Client: The target is a Bacterial toxin 50 domain-containing protein from Staphylococcus aureus: MISNGKMTMKLNNVKQKRHILCTNEYNNKKNNSSLLPSYTIIDSNESEKMTKKEFIDIPVLFDDEGNFRIKQVIDYKKIIGKSYVNGKYIETKLGKVHYSKTGFHVVPYIKKE

The starting nanobody is: QVQLQESGGGLVQAGGSLRLSCAASGTTVTKSIVGWYRQAPGKEREFVAAIFDGSRTEYADSVKGRFTISRDNAKNTVYLQMNSLKPEDTAVYYCAVYENIGEFGIYRGYWGQGTQVTVSS

Co-folded model of the target and the binder:
């Protein structure tokens, strides 16, 4: 149970770079996965603002280490990036938010066929 | 499309009661997590109450014993019964729904547009 109830909605820049083209973090993820990583095309500051506005926090869903126990998919209402699905990159307005004690990052998301 | 419609807000005197409703379409509230949040002028939005698919409920400390969240499965509607209202309960109240999207641990969240509650002294 999280007794504090405070949540920091700051972007985790290191984790987010794993989903930004032409970064070392993206290239490392690509080289260590059998699937190509999704990537964002939205500005990180804008992404942070929109996620903070839309994210729905329920205090009991934080674990003892401050991670949010579910992944939340947010509809950003505009194209935010591309996800690799069935051998193709597909544009999407949906982002899957991964939240931890060090902040959050957004992964472009498409519901599987 | 999931759509949420809050209703039941209004002006009430301190000590009074109101019941808010969140009518959902495009999803089933019995298989969702549904929450109520509020935002007072100049303040950040804060958690009020939630009801889970197994009818477990959770409340913010500031409303425990005064507010009750419940669900009417036949009407696909979640309620917030607010008793012993205080001026500090004045806020726009929002319904929020987490819908499981078919993958374990992954939910899609939706916000309602809000209903105003004003508690006068």
């Amino acid at each position: 149970m999280i007794s504090n109830g405070k949540m920091t909605m700051k972007l985790n820049n290191v984790k987010q770079k794993r989903h930004i083209l032409c970064t070392n973090e993206y290239n490392n993820k690509k080289n260590n996965s059998s699937l190509l990583p999704s990537y964002t095309i939205i500005d990180s500051n804008e992404s942070e603002k929109m996620t903070k506005k839309e994210f729905i926090d329920i205090p009991v869903l934080f674990d003892d280490e401050g991670n949010f126990r579910i992944k939340q998919v947010i509809d950003y209402k505009k194209i935010i990036g591309k996800s690799y699905v069935n051998g193709k990159y597909i544009e999407t307005k949906l982002g899957k938010v991964h939240y931890s004690k060090t902040g959050f990052h957004v992964v472009p998301y498409i519901k599987k066929e | 499309q999931v759509q949420l419609q809050e209703s039941g807000g209004g002006l009430v005197q301190a000590g009074g009661s109101l019941r808010l409703s969140c009518a959902a379409s495009g999803t089933t509230v019995t298989k969702s997590i549904v929450g109520w949040y509020r935002q007072a002028p100049g303040k950040e939005r804060e958690f009020v109450a939630a009801i889970f698919d197994g009818s477990r409920t959770e409340y913010a400390d500031s409303v425990k014993g005064r507010f009750t969240i419940s669900r009417d499965n036949a009407k696909n509607t979640v309620y917030l019964q607010m008793n012993s209202l205080k001026p500090e309960d004045t806020a726009v109240y929002y319904c929020a729904v987490y819908e499981n999207i078919g993958e374990f641990g992954i939910y899609r969240g939706y916000w309602g547009q809000g209903t105003q509650v004003t508690v006068s002294s």

Numbering runs sequentially along each chain, not by an antibody scheme. What is the site like?

Consultant: All structures and binding effects here come from computation, not measurement. The target offers a hydrophobic stretch, Ile56, Ile58, Pro59 and Val60, which the binder covers with framework and CDR side chains. The binder's CDR3 also pairs, backbone to backbone, with a target strand at Lys71 and Val73, and reaches target Tyr109 and Lys112.

Client: What does Gly109→Pro do in CDR3?

Consultant: Predicted binding is greatly reduced. The glycine only grazes target Ile56, Gln72 and Val73, and the mutant has no reliable placement, so contacts cannot explain the drop.

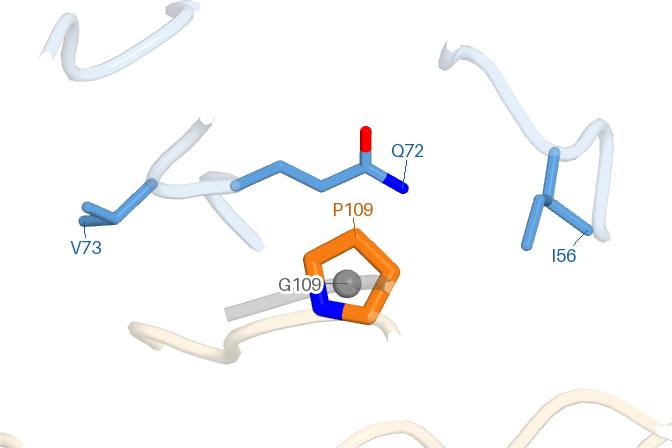
Gly109→Pro near target Ile56, Gln72 and Val73, with the old residue gray, the new one orange and the target's residues blue. These views use one predicted model apiece and draw its polar contacts as dashes; the discussion ignores those that don't recur across predictions.

Client: And Glu58→Asn + Gly105→Tyr?

Consultant: Computed binding goes down sharply. In the parent sequence, CDR2's Glu58 rests on target Val60, and CDR3's Gly105 hydrogen-bonds to the target backbone at Lys71. The mutant's position is uncertain, and neither replacement can be singled out.

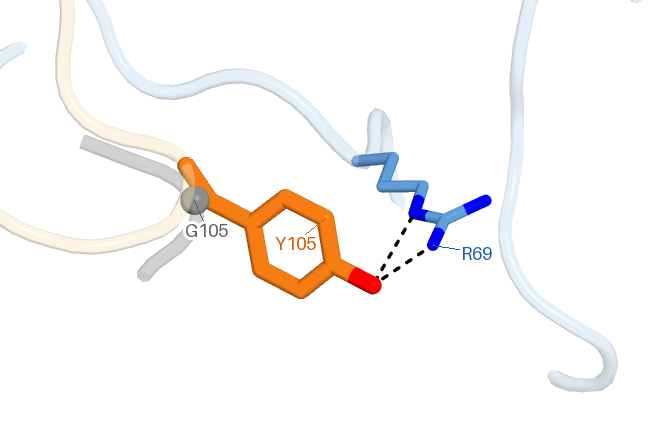
Gly105→Tyr beside target Arg69.

Client: What about Tyr98→Leu + Ile101→Leu, both in CDR3?

Consultant: Predicted binding is improved, and both enter the parent sequence. Leu98 keeps contact with target Ile56, Ile58 and Gln72, giving up tyrosine's hydrogen bonds and its contacts with Phe68 and Ile70. Leu101 touches target Val73 as well as Tyr109, while binder Ile106 and Arg108 gain packing. A better hydrophobic fit may outweigh the lost bonds, though each leucine's share is unknown.

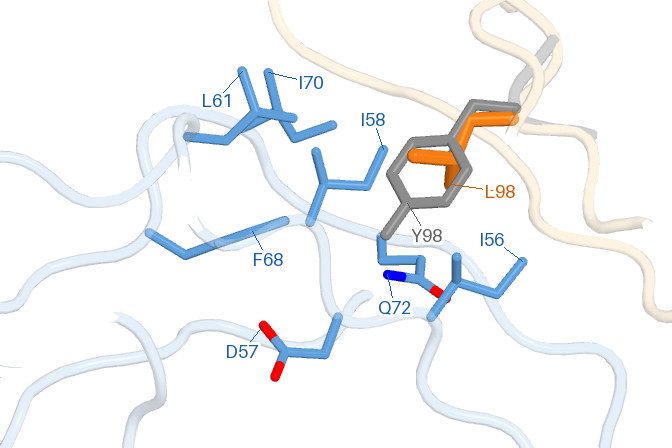
Tyr98→Leu among target Ile56, Ile58, Phe68, Ile70 and Gln72.

Client: How does Gly105→Ser + Tyr107→Ser fare?

Consultant: It is expected to hurt badly. Both original residues pair with the target strand, and Tyr107 also lies against target Ile70. Serine may be too small to cover that isoleucine, but there is no dependable mutant structure to check.

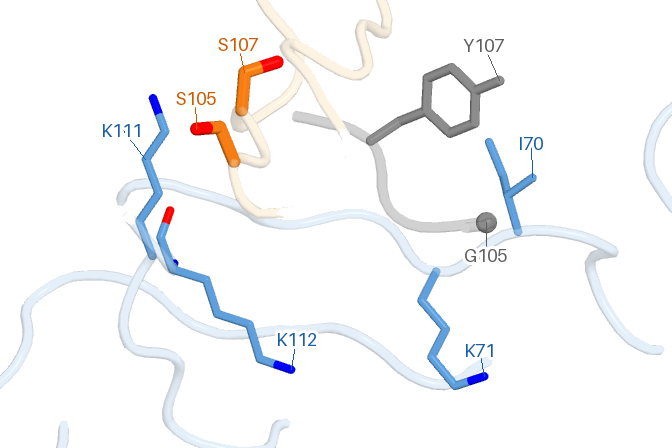
Gly105→Ser + Tyr107→Ser, overlaid on the parent's pose, near target Ile70 and Lys71.

Client: And Tyr110→Pro, at the end of CDR3?

Consultant: Computed binding goes far down. Tyr110 only brushes target Ile56, and the mutant cannot be placed with confidence. Proline restricts the backbone and removes its amide hydrogen, so the loop's shape may suffer.

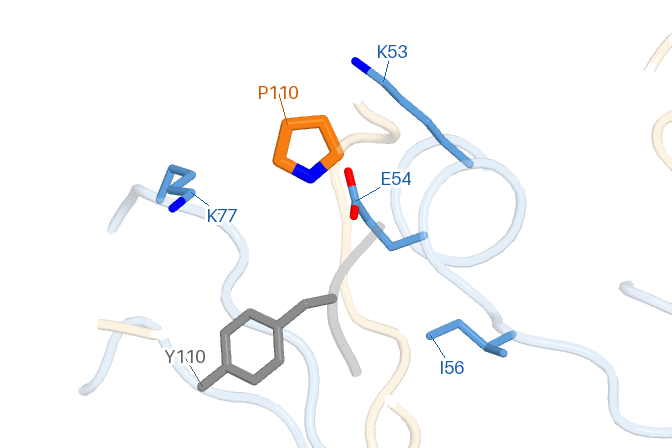
Tyr110→Pro, overlaid on the parent's pose, near target Glu54 and Ile56.

Client: What happens with Phe52→Ile + Tyr107→Lys?

Consultant: Predicted binding is strongly reduced. CDR2's Phe52 covers target Val60 and Leu61, whereas isoleucine meets Ile58 instead. Lys107 keeps tyrosine's contacts, but binder Glu58, Leu101 and Gly105 each lose a partner. Removing these rings may unsettle the wider interface.

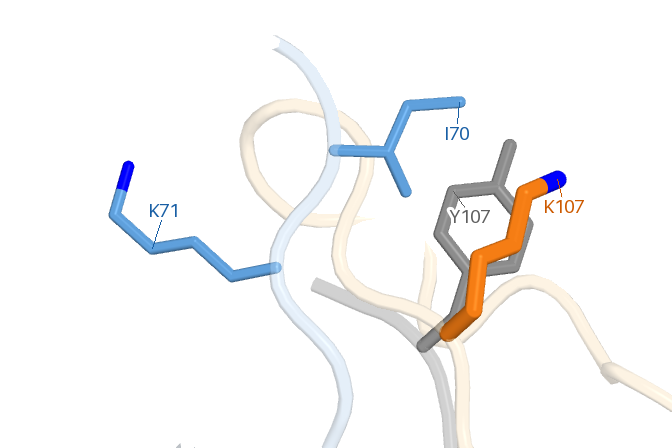
Tyr107→Lys beside target Ile70 and Lys71.

Client: What of Glu103→His in CDR3?

Consultant: Predicted binding is essentially unchanged, so Glu103 stays. Histidine still touches target Lys112 but drops the hydrogen bond to target Tyr109, suggesting that bond is dispensable.

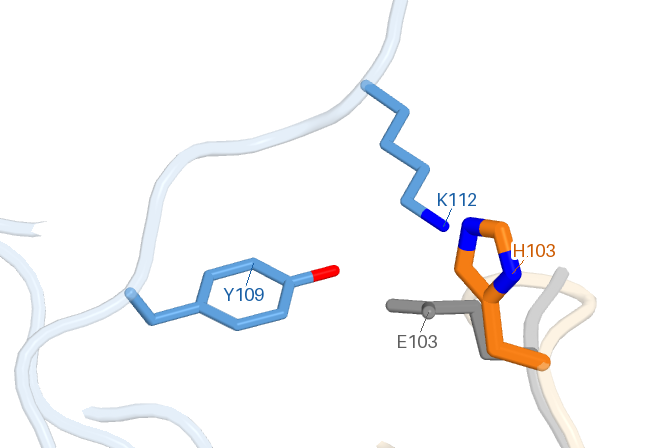
Glu103→His near target Tyr109 and Lys112.

Client: And Gly105→Thr + Ile106→Tyr?

Consultant: Computed binding stays about level, and neither is kept. Thr105 preserves the backbone bond to target Lys71. Tyr106 retains packing with target Lys96 and Tyr109, adding contact with Lys71 and a hydrogen bond to Lys96. Extra contacts need not bring a gain.

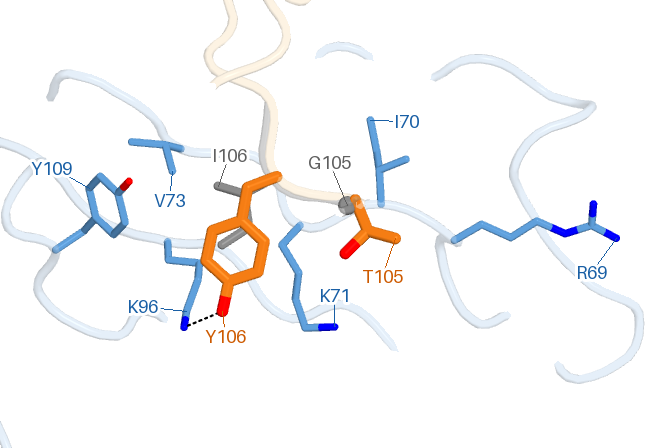
Gly105→Thr + Ile106→Tyr near target Lys71, Lys96 and Tyr109.

Client: How about Leu98→Asn + Tyr107→Leu?

Consultant: This pair is expected to hurt considerably. Asn98 hydrogen-bonds to target Gln72 but loses Ile58. Leu107 maintains the strand pairing and contact with target Ile70, while CDR2 slips from target Val60 to Pro59. A polar amide among isoleucines could be costly, as could losing the ring at 107.

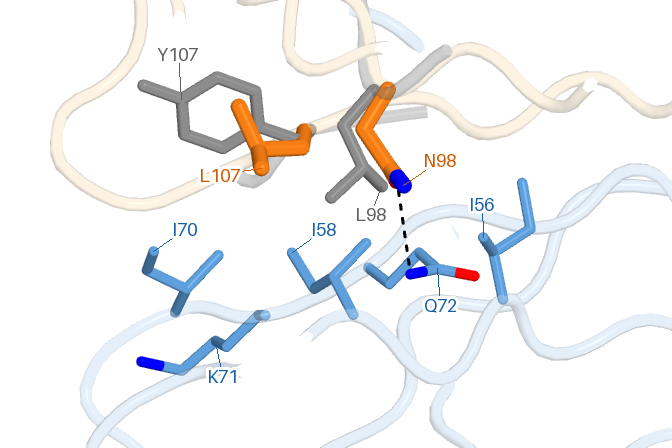
Leu98→Asn + Tyr107→Leu among target Ile56, Ile58, Ile70 and Gln72.

Client: What does Gly105→Arg do?

Consultant: Computed binding goes up, and Arg105 joins the parent sequence. It keeps the backbone bond to target Lys71 and adds packing against Ile70, plausibly through the hydrocarbon stem that glycine lacks. Binder Phe47 and Ala50 also gain contact with target Ile58. Arg105 forms no salt bridge, so packing is the likelier explanation.

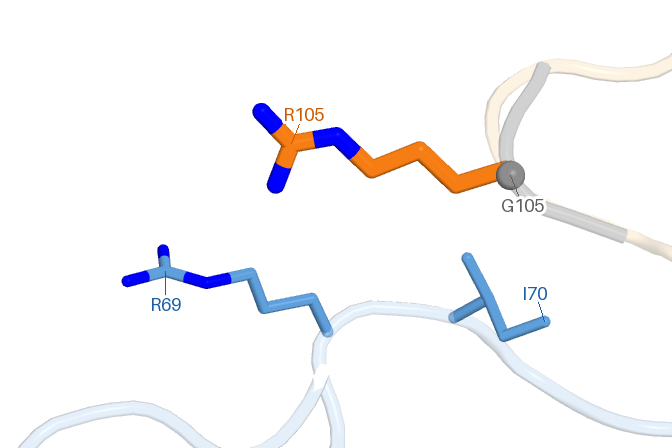
Gly105→Arg beside target Arg69 and Ile70.

Client: And Ile106→Val next door?

Consultant: Predicted binding barely moves, and Ile106 remains. Both side chains lean on target Lys96, so isoleucine's extra carbon seems unimportant.

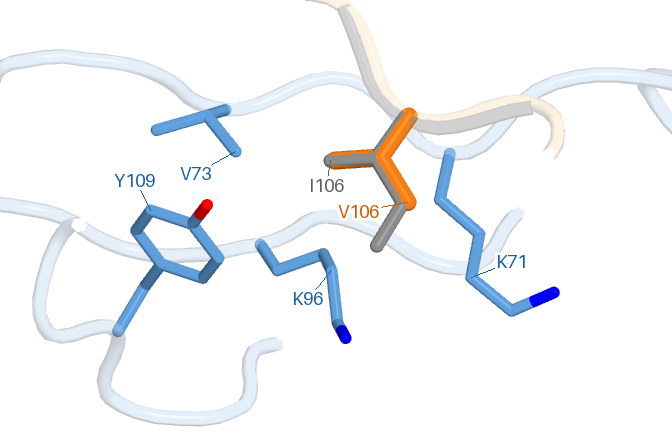
Ile106→Val near target Val73, Lys96 and Tyr109.

Client: What about Phe52→Tyr + Gly109→Pro?

Consultant: Predicted binding is roughly unchanged, and the pair is not adopted. Tyr52 holds target Val60 but loses Ile58 and Leu61. Pro109 trades glycine's backbone bond to target Val73 for packing against Glu54, Ile56 and Ile74. Unlike in the starting nanobody, proline is accommodated, so its effect apparently depends on the surrounding sequence.

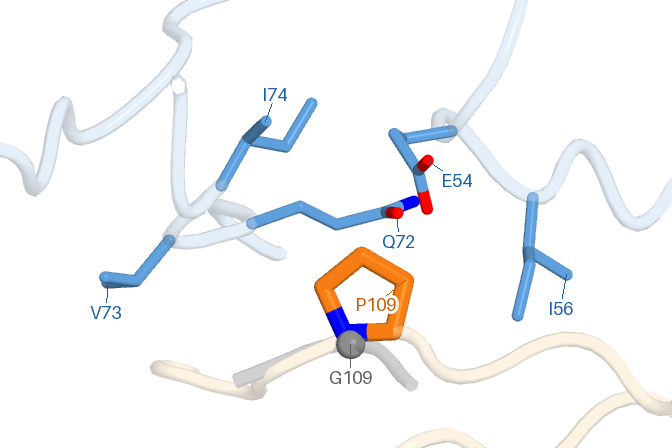
Gly109→Pro among target Glu54, Ile56, Val73 and Ile74.

Client: And Glu58→Asp + Gly109→Pro?

Consultant: This combination is expected to help, and both are carried forward. The shorter Asp58 still reaches target Val60, and Pro109 makes the same trade, now with Phe52 intact. Its ring may fill space that glycine leaves empty, but the gain belongs to the pair.

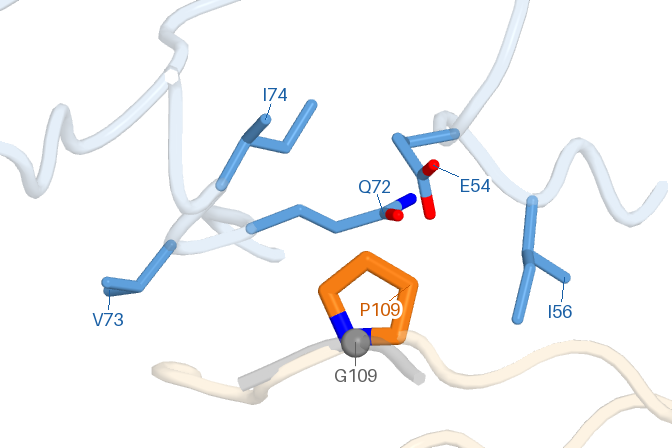
Gly109→Pro with target Glu54, Ile56, Gln72, Val73 and Ile74.

Client: How does Ala96→Gly fare, at the base of CDR3?

Consultant: Computed binding holds about steady, and Ala96 is retained. Glycine nearly loses touch with target Ile56, while binder Trp111 gains a hydrogen bond to the backbone of target Lys53, perhaps compensating.

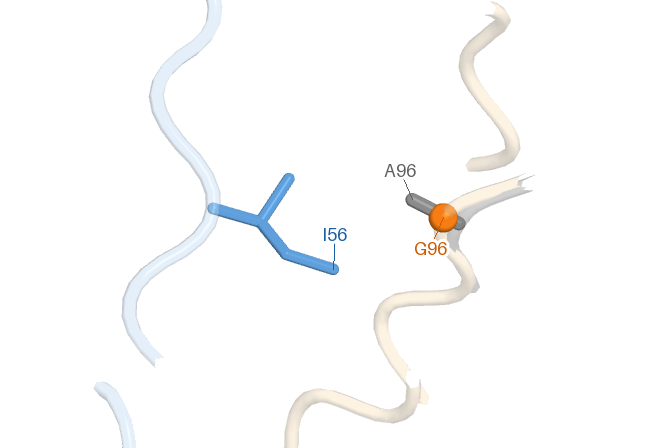
Ala96→Gly beside target Ile56.

Client: What happens with Asp58→Leu + Pro109→Leu?

Consultant: Computed binding goes down steeply. Leu58 meets target Pro59 instead of Val60. Leu109 restores the backbone bond to target Val73 but loses Glu54 and Ile74. Binder Phe47, Ala50 and Phe52 also shed contacts, suggesting that shape matters more than added hydrophobicity.

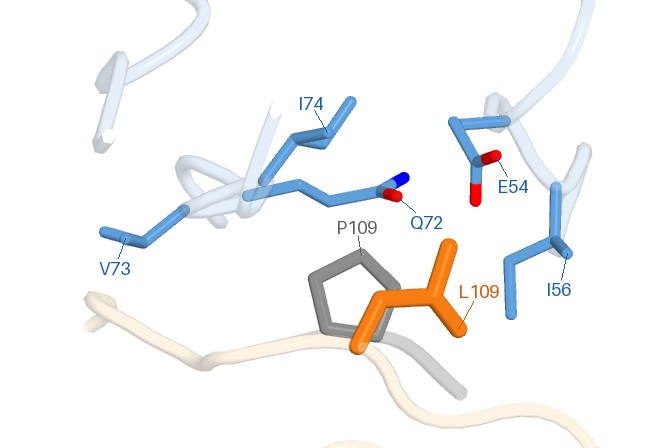
Pro109→Leu among target Glu54, Ile56, Val73 and Ile74.

Client: And Leu101→Gln + Ile106→Lys?

Consultant: Predicted binding is reduced. Gln101 gives up leucine's packing with target Val73 and Tyr109, and Lys106 puts a positive charge near target Lys96. Binder Glu103 also loses its salt bridge to target Lys112. Lost packing and repulsion may both contribute.

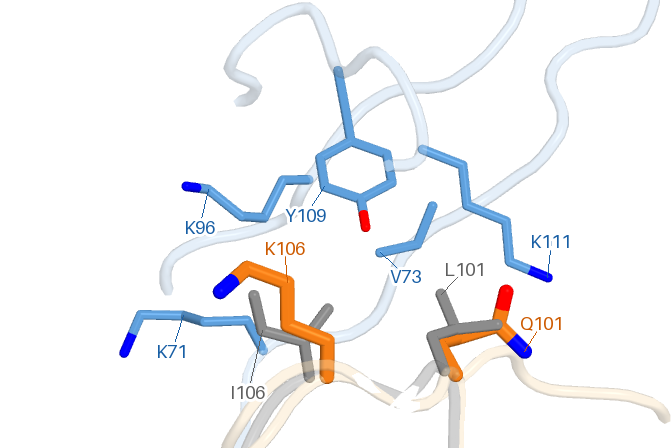
Leu101→Gln + Ile106→Lys near target Val73, Lys96 and Tyr109.

Client: What about Asp53→Ser + Leu98→Tyr?

Consultant: Predicted binding is much reduced. CDR2's position 53 has no lasting target contact either way. Tyr98 regains its hydrogen bond to the backbone of target Ile56 and swaps Gln72 for Ile58, but binder Phe47, Ala50 and Pro109 lose packing. Binder Arg56 also sits near the like-charged target Arg69. Tyrosine's bulk or the missing negative charge could be responsible.

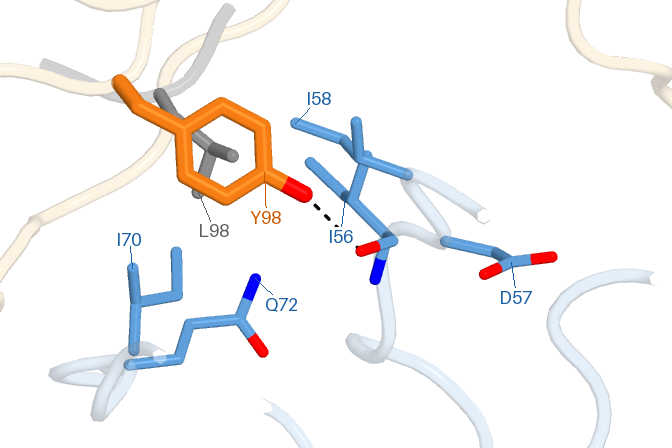
Leu98→Tyr among target Ile56, Ile58, Ile70 and Gln72.

Client: Which design comes out best overall?

Consultant: The one carrying Glu58→Asp + Tyr98→Leu + Ile101→Leu + Gly105→Arg + Gly109→Pro, whose predicted binding is greatly improved over the start, with a confidently modelled interface. Its sequence is: QVQLQESGGGLVQAGGSLRLSCAASGTTVTKSIVGWYRQAPGKEREFVAAIFDGSRTDYADSVKGRFTISRDNAKNTVYLQMNSLKPEDTAVYYCAVLENLGEFRIYRPYWGQGTQVTVSS

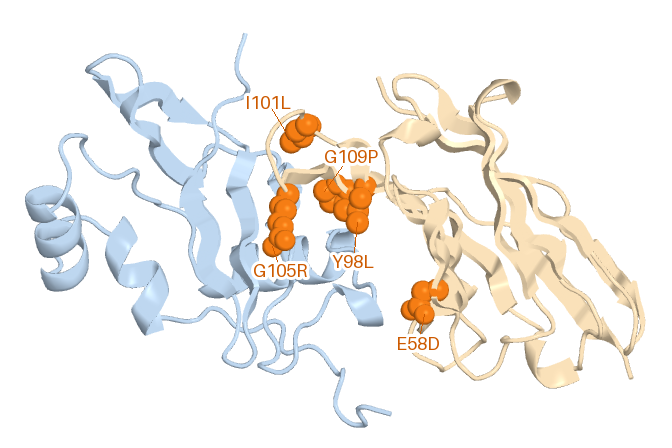
The whole complex, target pale blue and binder pale orange, with side chains that differ from the start as orange spheres.

Client: So what does this target want from a binder?

Consultant: The predictions favor close hydrophobic cover around a paired strand. Binder Tyr37, Ala96, Leu98, Pro109 and Trp111 surround target Ile56, while Phe47, Ala50, Phe52 and Asp58 cover target Ile58 through Leu61. Binder Arg105 and Tyr107 pair with the strand and lay long or aromatic side chains on target Ile70. Binder Leu101 covers target Val73 and Tyr109, and binder Glu103 and Arg108 offer opposite charges to target Lys112 and Asp75.

They favor leucines at binder positions 98 and 101, rings at 52 and 107, and a short acid at 58, although that evidence comes from paired replacements. Positions 96, 103 and 106 tolerate some change. They disfavor polar amides at 98 and 101 and a positive charge facing target Lys96, again judging from pairs, as well as proline at 110. Proline at 109 is favored only in the company of the other replacements.